# Substitutions in a minibinder against an Rv3235 family protein

The target was an Rv3235 family protein from *Bifidobacterium pullorum*, or possibly one domain of it.

Target sequence: MNSDGGHEIARGVVSDDGIIHIELSKDPVSYHIVRCLADGITSEQSRSLAISSCWLVCMCTDVIRGRQTTARLQRRVTGECLQRLETLAQLMQDHVRSHRGPEDRLRFLPVVPHKLIGMFVSATTLELSAYLTIGRTQRWANLVLRRIGGRWMCTVADIG

Starting binder: MSDFDIEEMIALFLEYVRRVLAENGGAISSSLARQLRFMRRIARVQDEERDRDRDRDRDRDRDR

The predicted pose of the binder on its target:
């Protein structure tokens, strides 16, 4: 019966900060990930998931814009998430065909991620928001990653 | 100078939400609403950490 307020919440927030360098990009991506609710997650795992999330947000955005197929996502996202991305990609393609104009050129500009902020809501679930740009256009994405069968899978990819 | 302040990221996001609300007559999508709730949760965690740090600094300073 003793001092069993033993979790470290009263002593501060456990978080990881870092920089991800992306090849061919002049600016690195900064991240901040809170893991107070995720016993057993190391700083190295947190960084690995930040890197994966950076790749995922760029790939999902490119899928929705029609620059990539979903082929490279099949082992990284759940089936439901994959179907949603394919639906959004089709809707975007239909919109572009109906509204042919200068914004067609934005499809050729790269997605540039800038900032990631995340929280482990449990040891098996990580939620992140990503700030990225396409040219001068701000984009905000939200990802949910869950550990399923020993692998971290993206279950939600909301690209604004 | 390359410090990336979490409060700045949250402020940047809230400004974005404000613009979307103005463009859509006060409505936002369910995905943006989810992201807003997430950002508010992050802000709450930051405020709690700041309050704990302030309490520790006050105890150490002792009326400096």
């Amino acid at each position: 019966m003793n001092s069993d307020g033993g979790h470290e919440i009263a002593r501060g927030v456990v978080s990881d900060d870092g920089i991800i360098h992306i090849e061919l990009s002049k600016d690195p991506v900064s991240y901040h990930i809170v893991r107070c609710l995720a016993d057993g997650i190391t700083s190295e795992q947190s960084r690995s998931l930040a890197i994966s999330s950076c790749w995922l947000v760029c790939m999902c955005t490119d899928v929705i814009r029609g620059r990539q197929t979903t082929a490279r996502l099949q082992r990284r996202v759940t089936g439901e998430c994959l179907q949603r991305l394919e639906t959004l990609a089709q809707l975007m393609q239909d919109h572009v065909r109906s509204h042919r104009g200068p914004e067609d050129r934005l499809r050729f500009l790269p997605v540039v991620p800038h900032k990631l902020i995340g929280m482990f809501v449990s040891a098996t679930t990580l939620e992140l928001s990503a700030y990225l740009t396409i040219g001068r256009t701000q984009r905000w994405a939200n990802l949910v990653l869950r550990r399923i069968g020993g692998r971290w899978m993206c279950t939600v990819a909301d690209i604004g | 100078m390359s410090d990336f302040d979490i409060e700045e990221m949250i402020a940047l996001f809230l400004e974005y939400v404000r613009r979307v609300l103005a463009e859509n007559g006060g409505a936002i999508s369910s995905s943006l609403a989810r992201q807003l709730r997430f950002m508010r949760r992050i802000a709450r965690v930051q405020d709690e950490e700041r309050d704990r740090d302030r309490d520790r600094d006050r105890d150490r300073d002792r009326d400096r």

All structures and outcomes here were computed, not measured by experiment.

## Trial 1

The binder's phenylalanine 38 was changed to histidine, valine 45 to glutamine and glutamine 46 to lysine. Phe38 had covered the target's Ile117 to Met119 and Glu127 to Ser129, Val45 had met its Val34 and Met119, and Gln46 had grazed its His32. If all three were made, predicted binding was far poorer. No reliable complex emerged, perhaps because polar groups now faced greasy strand residues.

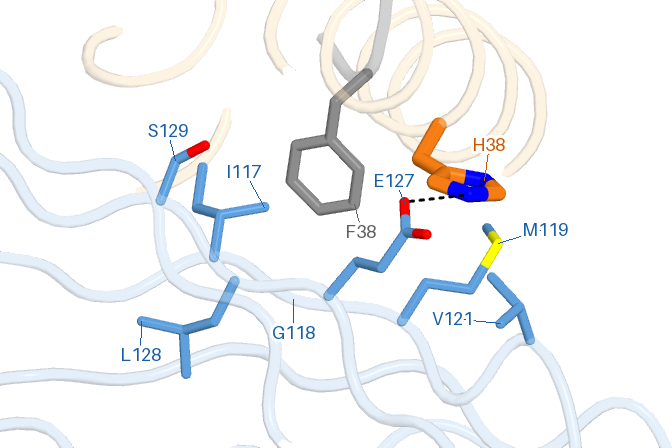
Phenylalanine 38 to histidine near Ile117, Met119 and Ser129, with the old side chain gray, the new one orange and target residues blue. Each close-up shows one of several predicted models, with close polar atoms joined by dashes; a bond that most other predictions lack is treated as absent in the text.

## Trial 2

Leucine 12, beside target Trp140, became isoleucine, and methionine 39, against target Ile117, Ser129 and Trp140, became tyrosine. With these in place, predicted binding fell. Ile12 kept its contact, while Tyr39 hydrogen-bonded to Ser129 but lost Trp140, possibly a poor trade.

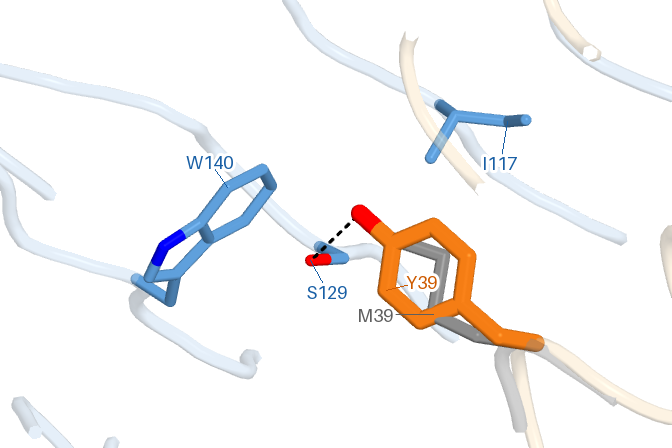
Methionine 39 to tyrosine, with target Ile117, Ser129 and Trp140.

## Trial 3

This trial changed tyrosine 16 to asparagine, serine 31 to glutamate, arginine 41 to isoleucine and isoleucine 42 to leucine. On the target, Tyr16 had touched Trp140, Ser31 Asp158, and the other two Met119, with Ile42 also reaching Ile117. The binder was now predicted to bind far less readily. Its placement became uncertain; losing a ring beside Trp140 and adding an acid beside Asp158 may both have hurt.

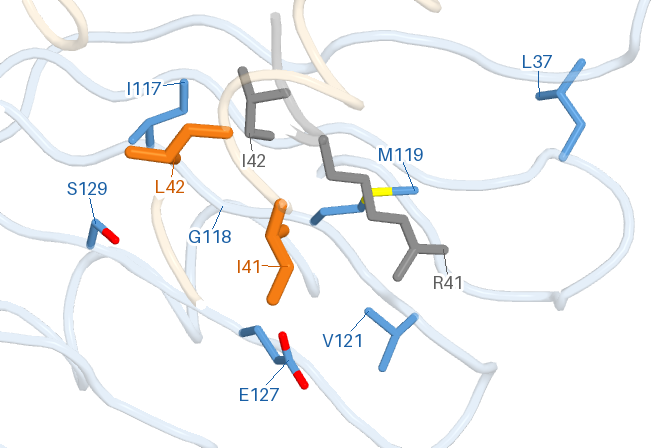
Isoleucine 42 to leucine and arginine 41 to isoleucine, near target Ile117 and Met119.

## Trial 4

Methionine 9 went to valine, leucine 12 to glutamine and isoleucine 42 to methionine. Met9 had touched target Lys115 to Ile117 and Trp140, Leu12 only Trp140, and Ile42 Ile117 and Met119. If these were made, binding was predicted to be better, and this became the best design so far.

Val9 gave up only Leu116, Gln12 stayed on Trp140, and Met42 additionally reached target Val34 and Gly118. The binder's Gln35 and Gln46 gained hydrogen bonds to the target's Trp140 backbone and His32, respectively. Flexible methionine may have filled the nonpolar patch better, though no substitution was tested alone.

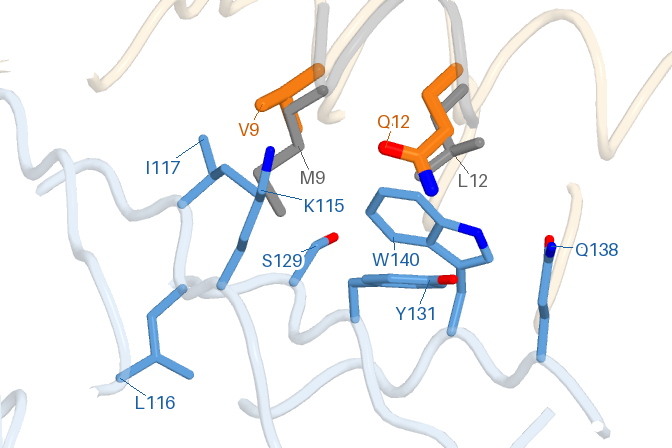
Methionine 9 to valine and leucine 12 to glutamine, near target Lys115, Ile117 and Trp140.

## Trial 5

Isoleucine 6, against target His32 and Ile117, became phenylalanine, and aspartate 53, without a lasting contact, became asparagine. With this pair, predicted binding fell. Asn53 stayed clear of the target and Phe6 lost His32, suggesting that the ring fitted less well.

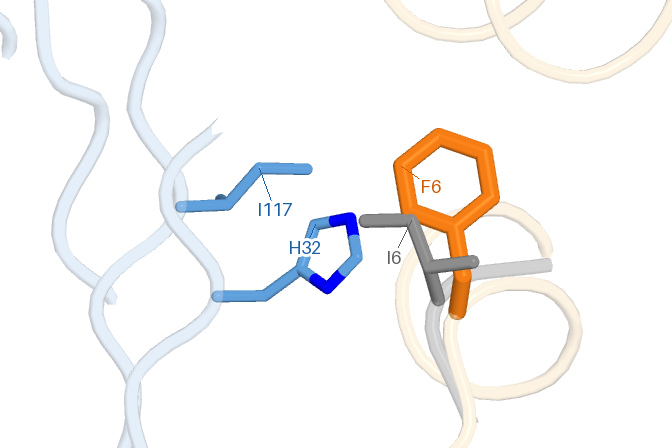
Isoleucine 6 to phenylalanine, with target His32 and Ile117.

## Trial 6

The substitutions were isoleucine 6 to alanine, valine 9 to proline, glutamine 12 to glutamate and phenylalanine 38 to tyrosine. Ile6, Val9 and Phe38 had surrounded target Ile117, and Gln12 had touched target Trp140. The variant was expected to bind far less readily. It found no dependable position, and proline may have disrupted the first helix.

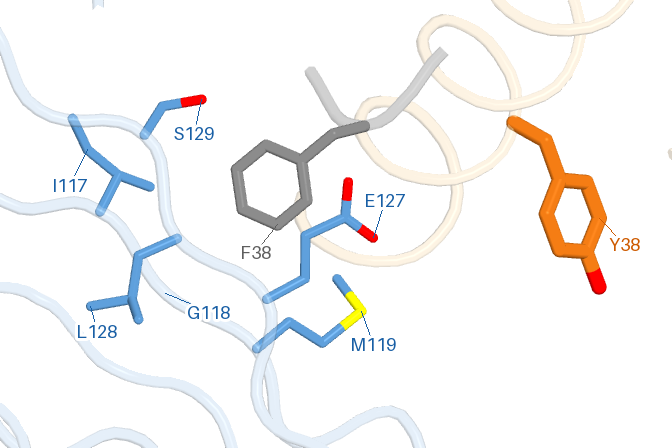
Phenylalanine 38 to tyrosine, overlaid on the earlier pose near target Ile117 and Ser129.

## Trial 7

Tyrosine 16 became leucine, arginine 41 histidine and valine 45 tryptophan. Tyr16 had rested on target Trp140 and Val45 on target Met119, which Arg41 only brushed. If these were made, predicted binding was far poorer. The complex could not be modelled reliably; tryptophan was perhaps too bulky for valine's place.

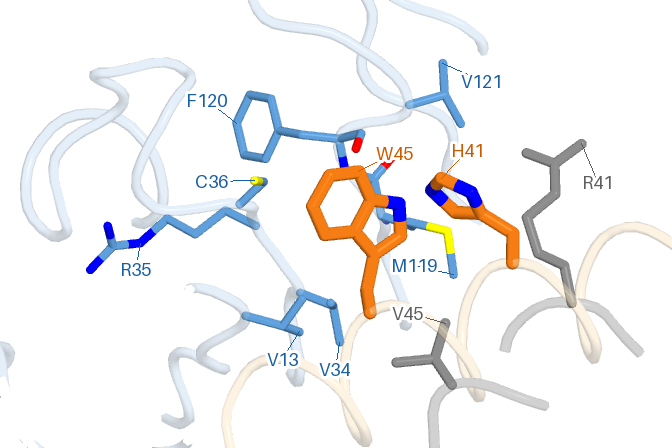
Valine 45 to tryptophan and arginine 41 to histidine, overlaid on the earlier pose near target Val34 and Met119.

## Trial 8

Glutamine 12 went to glutamate, tyrosine 16 to tryptophan, serine 31 to proline and phenylalanine 38 to methionine. The first two had touched target Trp140, Ser31 its Asp158, and Phe38 its strands around Gly118. With all four, predicted binding fell sharply. No clear binding mode remained, possibly through losing the flat Phe38 ring or putting proline in the second helix.

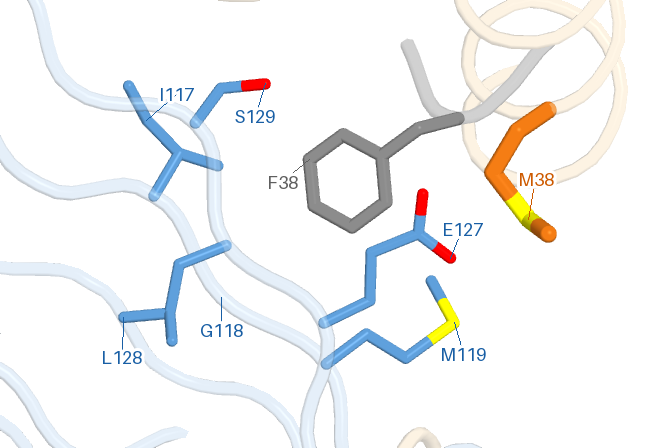
Phenylalanine 38 to methionine, overlaid on the earlier pose near target Gly118 and Ser129.

## Trial 9

This trial changed valine 9 to glutamate, phenylalanine 13 to lysine and arginine 41 to tryptophan. Val9 and Phe13 had met target Trp140, and Arg41 had skimmed target Met119, Val121 and Glu127. The binder was now predicted to bind far less readily. Its position was unresolved, plausibly because burying charges against Trp140 was costly.

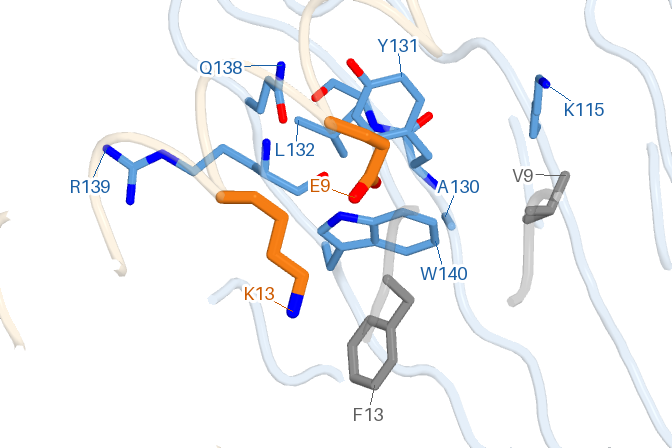
Phenylalanine 13 to lysine and valine 9 to glutamate, overlaid on the earlier pose near target Lys115 and Trp140.

## Trial 10

Serine 31, beside target Asp158, became leucine, and methionine 42, on the target's Val34 and Ile117 to Met119, became arginine. If both were made, binding was predicted to be far poorer. No trustworthy complex formed, and that nonpolar patch probably offered arginine's charge no partner.

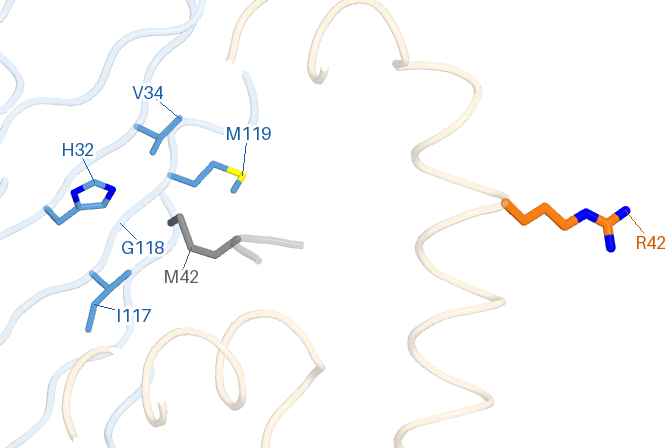
Methionine 42 to arginine, overlaid on the earlier pose near target Val34, Ile117 and Met119.

## Trial 11

Phenylalanine 4 went to leucine, valine 9 to alanine, serine 31 to aspartate and arginine 56 to serine. On the target, Phe4 had touched Ser30 to His32 and Ile117, Val9 Lys115, Ile117 and Trp140, Ser31 Asp158, and Arg56, faintly, Ala10. With these in place, predicted binding stayed about level, and the variant was not kept. Leu4 retained most contacts, Ala9's loosened, Ser56 had none, and Asp31 sat near the like-charged Asp158. Gln12 gained target Tyr131, so gains and losses may have cancelled.

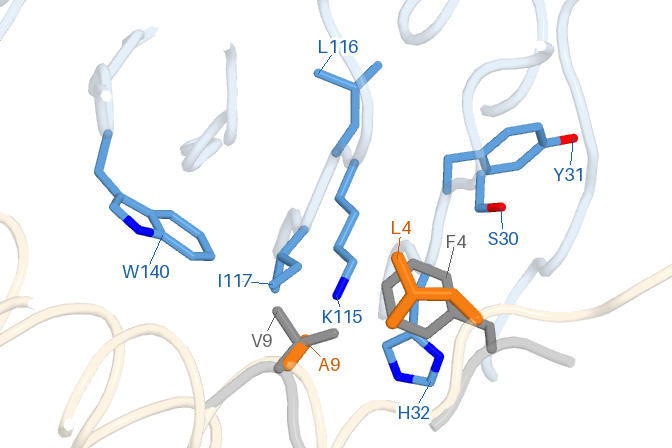
Phenylalanine 4 to leucine and valine 9 to alanine, near target His32, Lys115 and Ile117.

## Trial 12

Phenylalanine 13 became valine and tyrosine 16 phenylalanine; both had leaned on target Trp140. The variant was expected to bind far less readily. It could not be placed with confidence, perhaps because valine covered less of the tryptophan, though the lost hydroxyl could also have mattered.

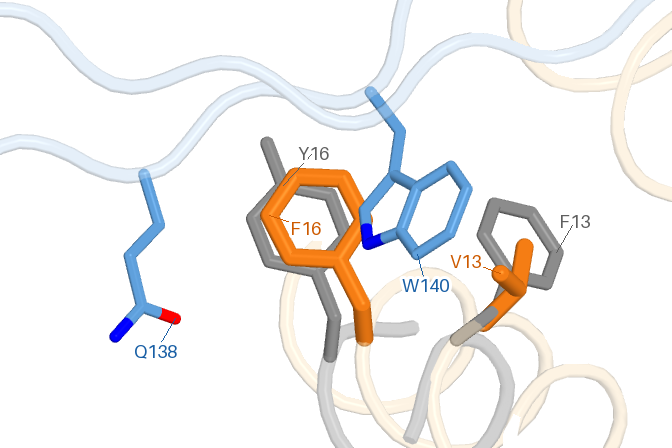
Tyrosine 16 to phenylalanine and phenylalanine 13 to valine, with target Gln138 and Trp140.

## Trial 13

Valine 9, against target Lys115, Ile117 and Trp140, became alanine, and arginine 52, against target Ile9, became glutamine. If both were made, predicted binding was better, giving a new best design so far. Ala9 held only Ile117, and Gln52 grazed target Ala10 and Arg11. As in trial 11, Gln12 reached target Tyr131, so alanine may have made room, but these sparse contacts did not fully explain the gain.

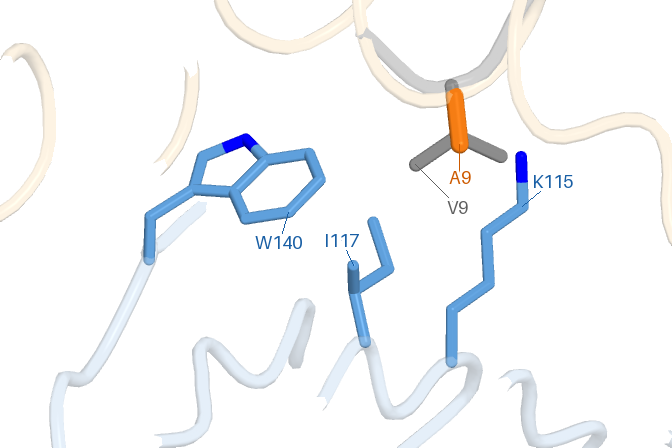
Valine 9 to alanine, with target Lys115, Ile117 and Trp140.

## Trial 14

Phenylalanine 13 went to isoleucine, serine 31 to valine, methionine 42 to histidine and aspartate 63 to asparagine. On the target, Phe13 had touched Trp140, Ser31 Asp158, and Met42 Val34, Ile117 and Met119; Asp63 had no regular partner. With these four, predicted binding fell steeply. The pose became unreliable, with polar histidine on the greasy patch one plausible cause.

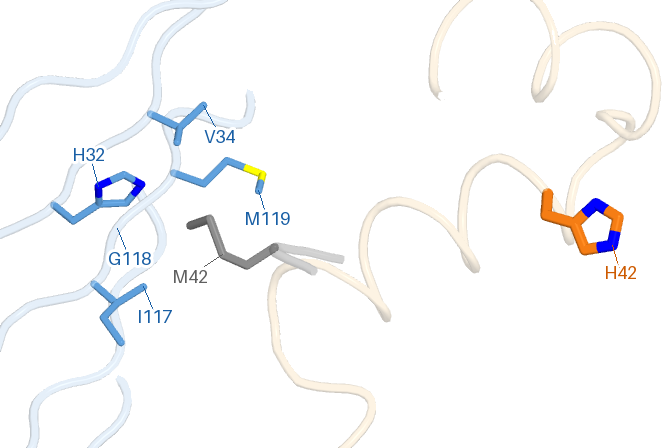
Methionine 42 to histidine, overlaid on the earlier pose near target Val34, Ile117 and Met119.

## Trial 15

This trial changed aspartate 3 to proline, tyrosine 16 to tryptophan, methionine 39 to phenylalanine and glutamate 49 to leucine. Tyr16 and Met39 had touched target Trp140, Met39 also Ile117, while Asp3 had brushed target Asp17, and Glu49 its Val13 and Ser15. The binder was now predicted to bind more readily and became the best design so far.

Pro3 made no steady contact. Trp16 kept Trp140 and hydrogen-bonded to the target's Gln138 backbone. Phe39 added target Ser129 and, unlike tyrosine in trial 2, retained Trp140. Leu49 settled on target Val13 and Val14, and Gln52 hydrogen-bonded to the Val13 backbone. Broader nonpolar coverage probably helped, though the credit could not be divided.

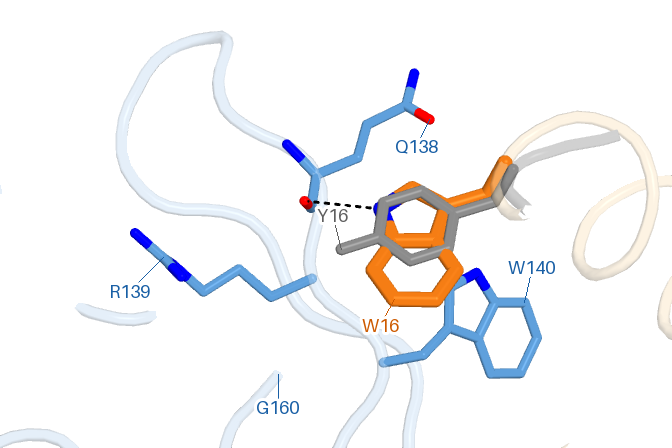
Tyrosine 16 to tryptophan, near target Gln138 and Trp140.

## Trial 16

Glutamate 8 became glycine, valine 45 alanine and glutamine 46 aspartate. Glu8 had lacked a partner, Val45 had met target Val34 and Met119, and Gln46 had hydrogen-bonded to target His32. If these were made, binding was predicted to be comparable, so they were not carried forward. Gly8 stayed unengaged and Asp46 kept the bond. Ala45's lighter contact was perhaps offset by the binder's Glu48 reaching target Val13.

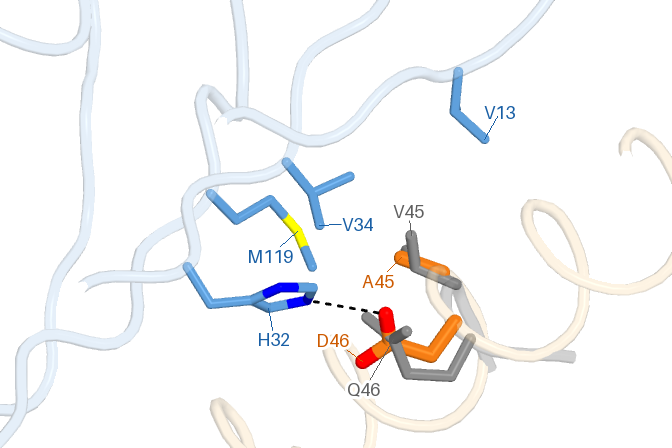
Valine 45 to alanine and glutamine 46 to aspartate, near target His32, Val34 and Met119.

## Trial 17

Methionine 1 went to valine, phenylalanine 4 to threonine and phenylalanine 13 to valine. On the target, Met1 had touched Gly18, Phe4 Asp17, Ser30 to His32, Lys115 and Ile117, and Phe13 Trp140. With these in place, predicted binding fell sharply. Val1 shifted to Ser30 and Val13 kept Trp140, but Thr4 held nothing and Gln12 lost its Lys115 hydrogen bond and its Tyr131 and Trp140 contacts. Removing two rings probably loosened the first helix.

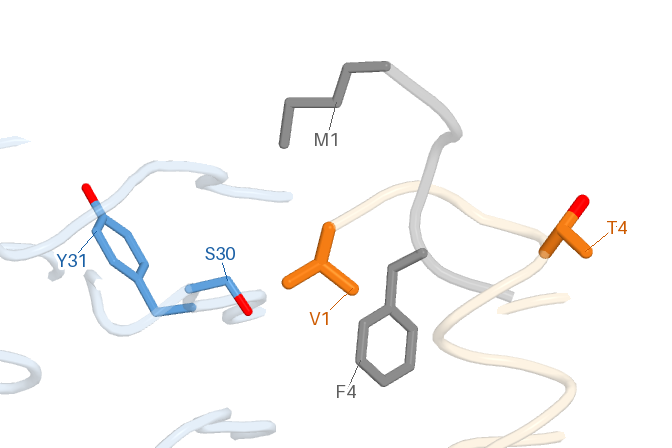
Phenylalanine 4 to threonine and methionine 1 to valine near target Ser30 and Tyr31, with the old binder overlaid on the new pose.

## Trial 18

Phenylalanine 4 became tryptophan, isoleucine 6 lysine, alanine 9 glutamate and arginine 34 histidine. Phe4 and Ile6 had shared target His32 and Ile117, Ala9 had grazed Ile117, and Arg34 had formed a salt bridge with target Asp158. The variant was expected to bind far less readily. Trp4 kept only His32, Glu9 met target Lys115, and His34 lost the bridge. Lys6 paired with target Asp17, but that apparently could not compensate for positions 4, 6 and 9 all leaving Ile117.

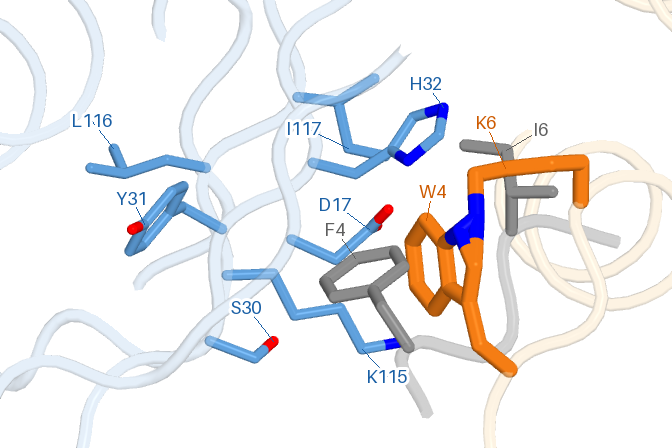
Phenylalanine 4 to tryptophan and isoleucine 6 to lysine, near target Asp17, His32 and Ile117.

## What the predictions favored

The best design overall came from trial 15 and carried the substitutions of trials 4 and 13. It was predicted to bind far better than the start, with a confidently modelled interface.

Final binder: MSPFDIEEAIAQFLEWVRRVLAENGGAISSSLARQLRFFRRMARVQDELRDQDRDRDRDRDRDR

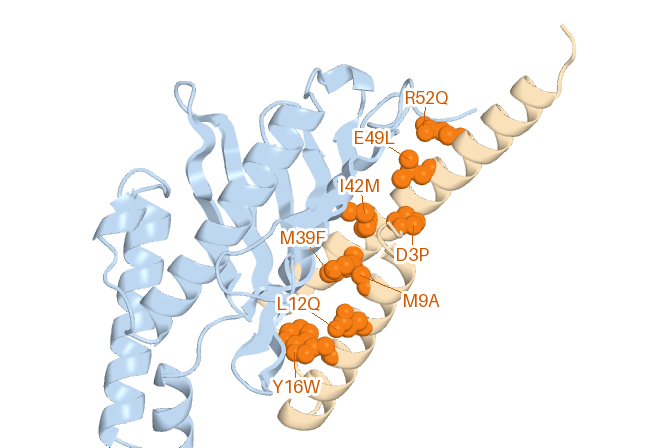
The final complex, with the target pale blue, the binder pale orange and side chains that differ from the start as orange spheres.

The predictions favored nonpolar coverage of the target's strands. The binder's Phe4, Ile6, Phe38, Phe39 and Met42 surrounded target Ile117, while its Phe13, Trp16 and Phe39 set rings against target Trp140. Val45 met target Val34 and Met119, and Leu49 extended the contact to target Val13 and Val14. Small side chains suited position 9, and leucine at 4 and alanine at 45 appeared tolerable.

Polar residues were favored where they had partners: binder Gln12 with target Lys115, Arg19 with Gln138, Arg34 with Asp158, Arg41 with Glu127, Gln46 with His32, and Gln35 and Gln52 with the target backbone.

Because substitutions came in groups, the warnings were less certain. The predictions argued against charged or polar side chains on the nonpolar patches, replacing Phe13 or Phe38, proline within the helices, and bulky rings at positions 6 and 45.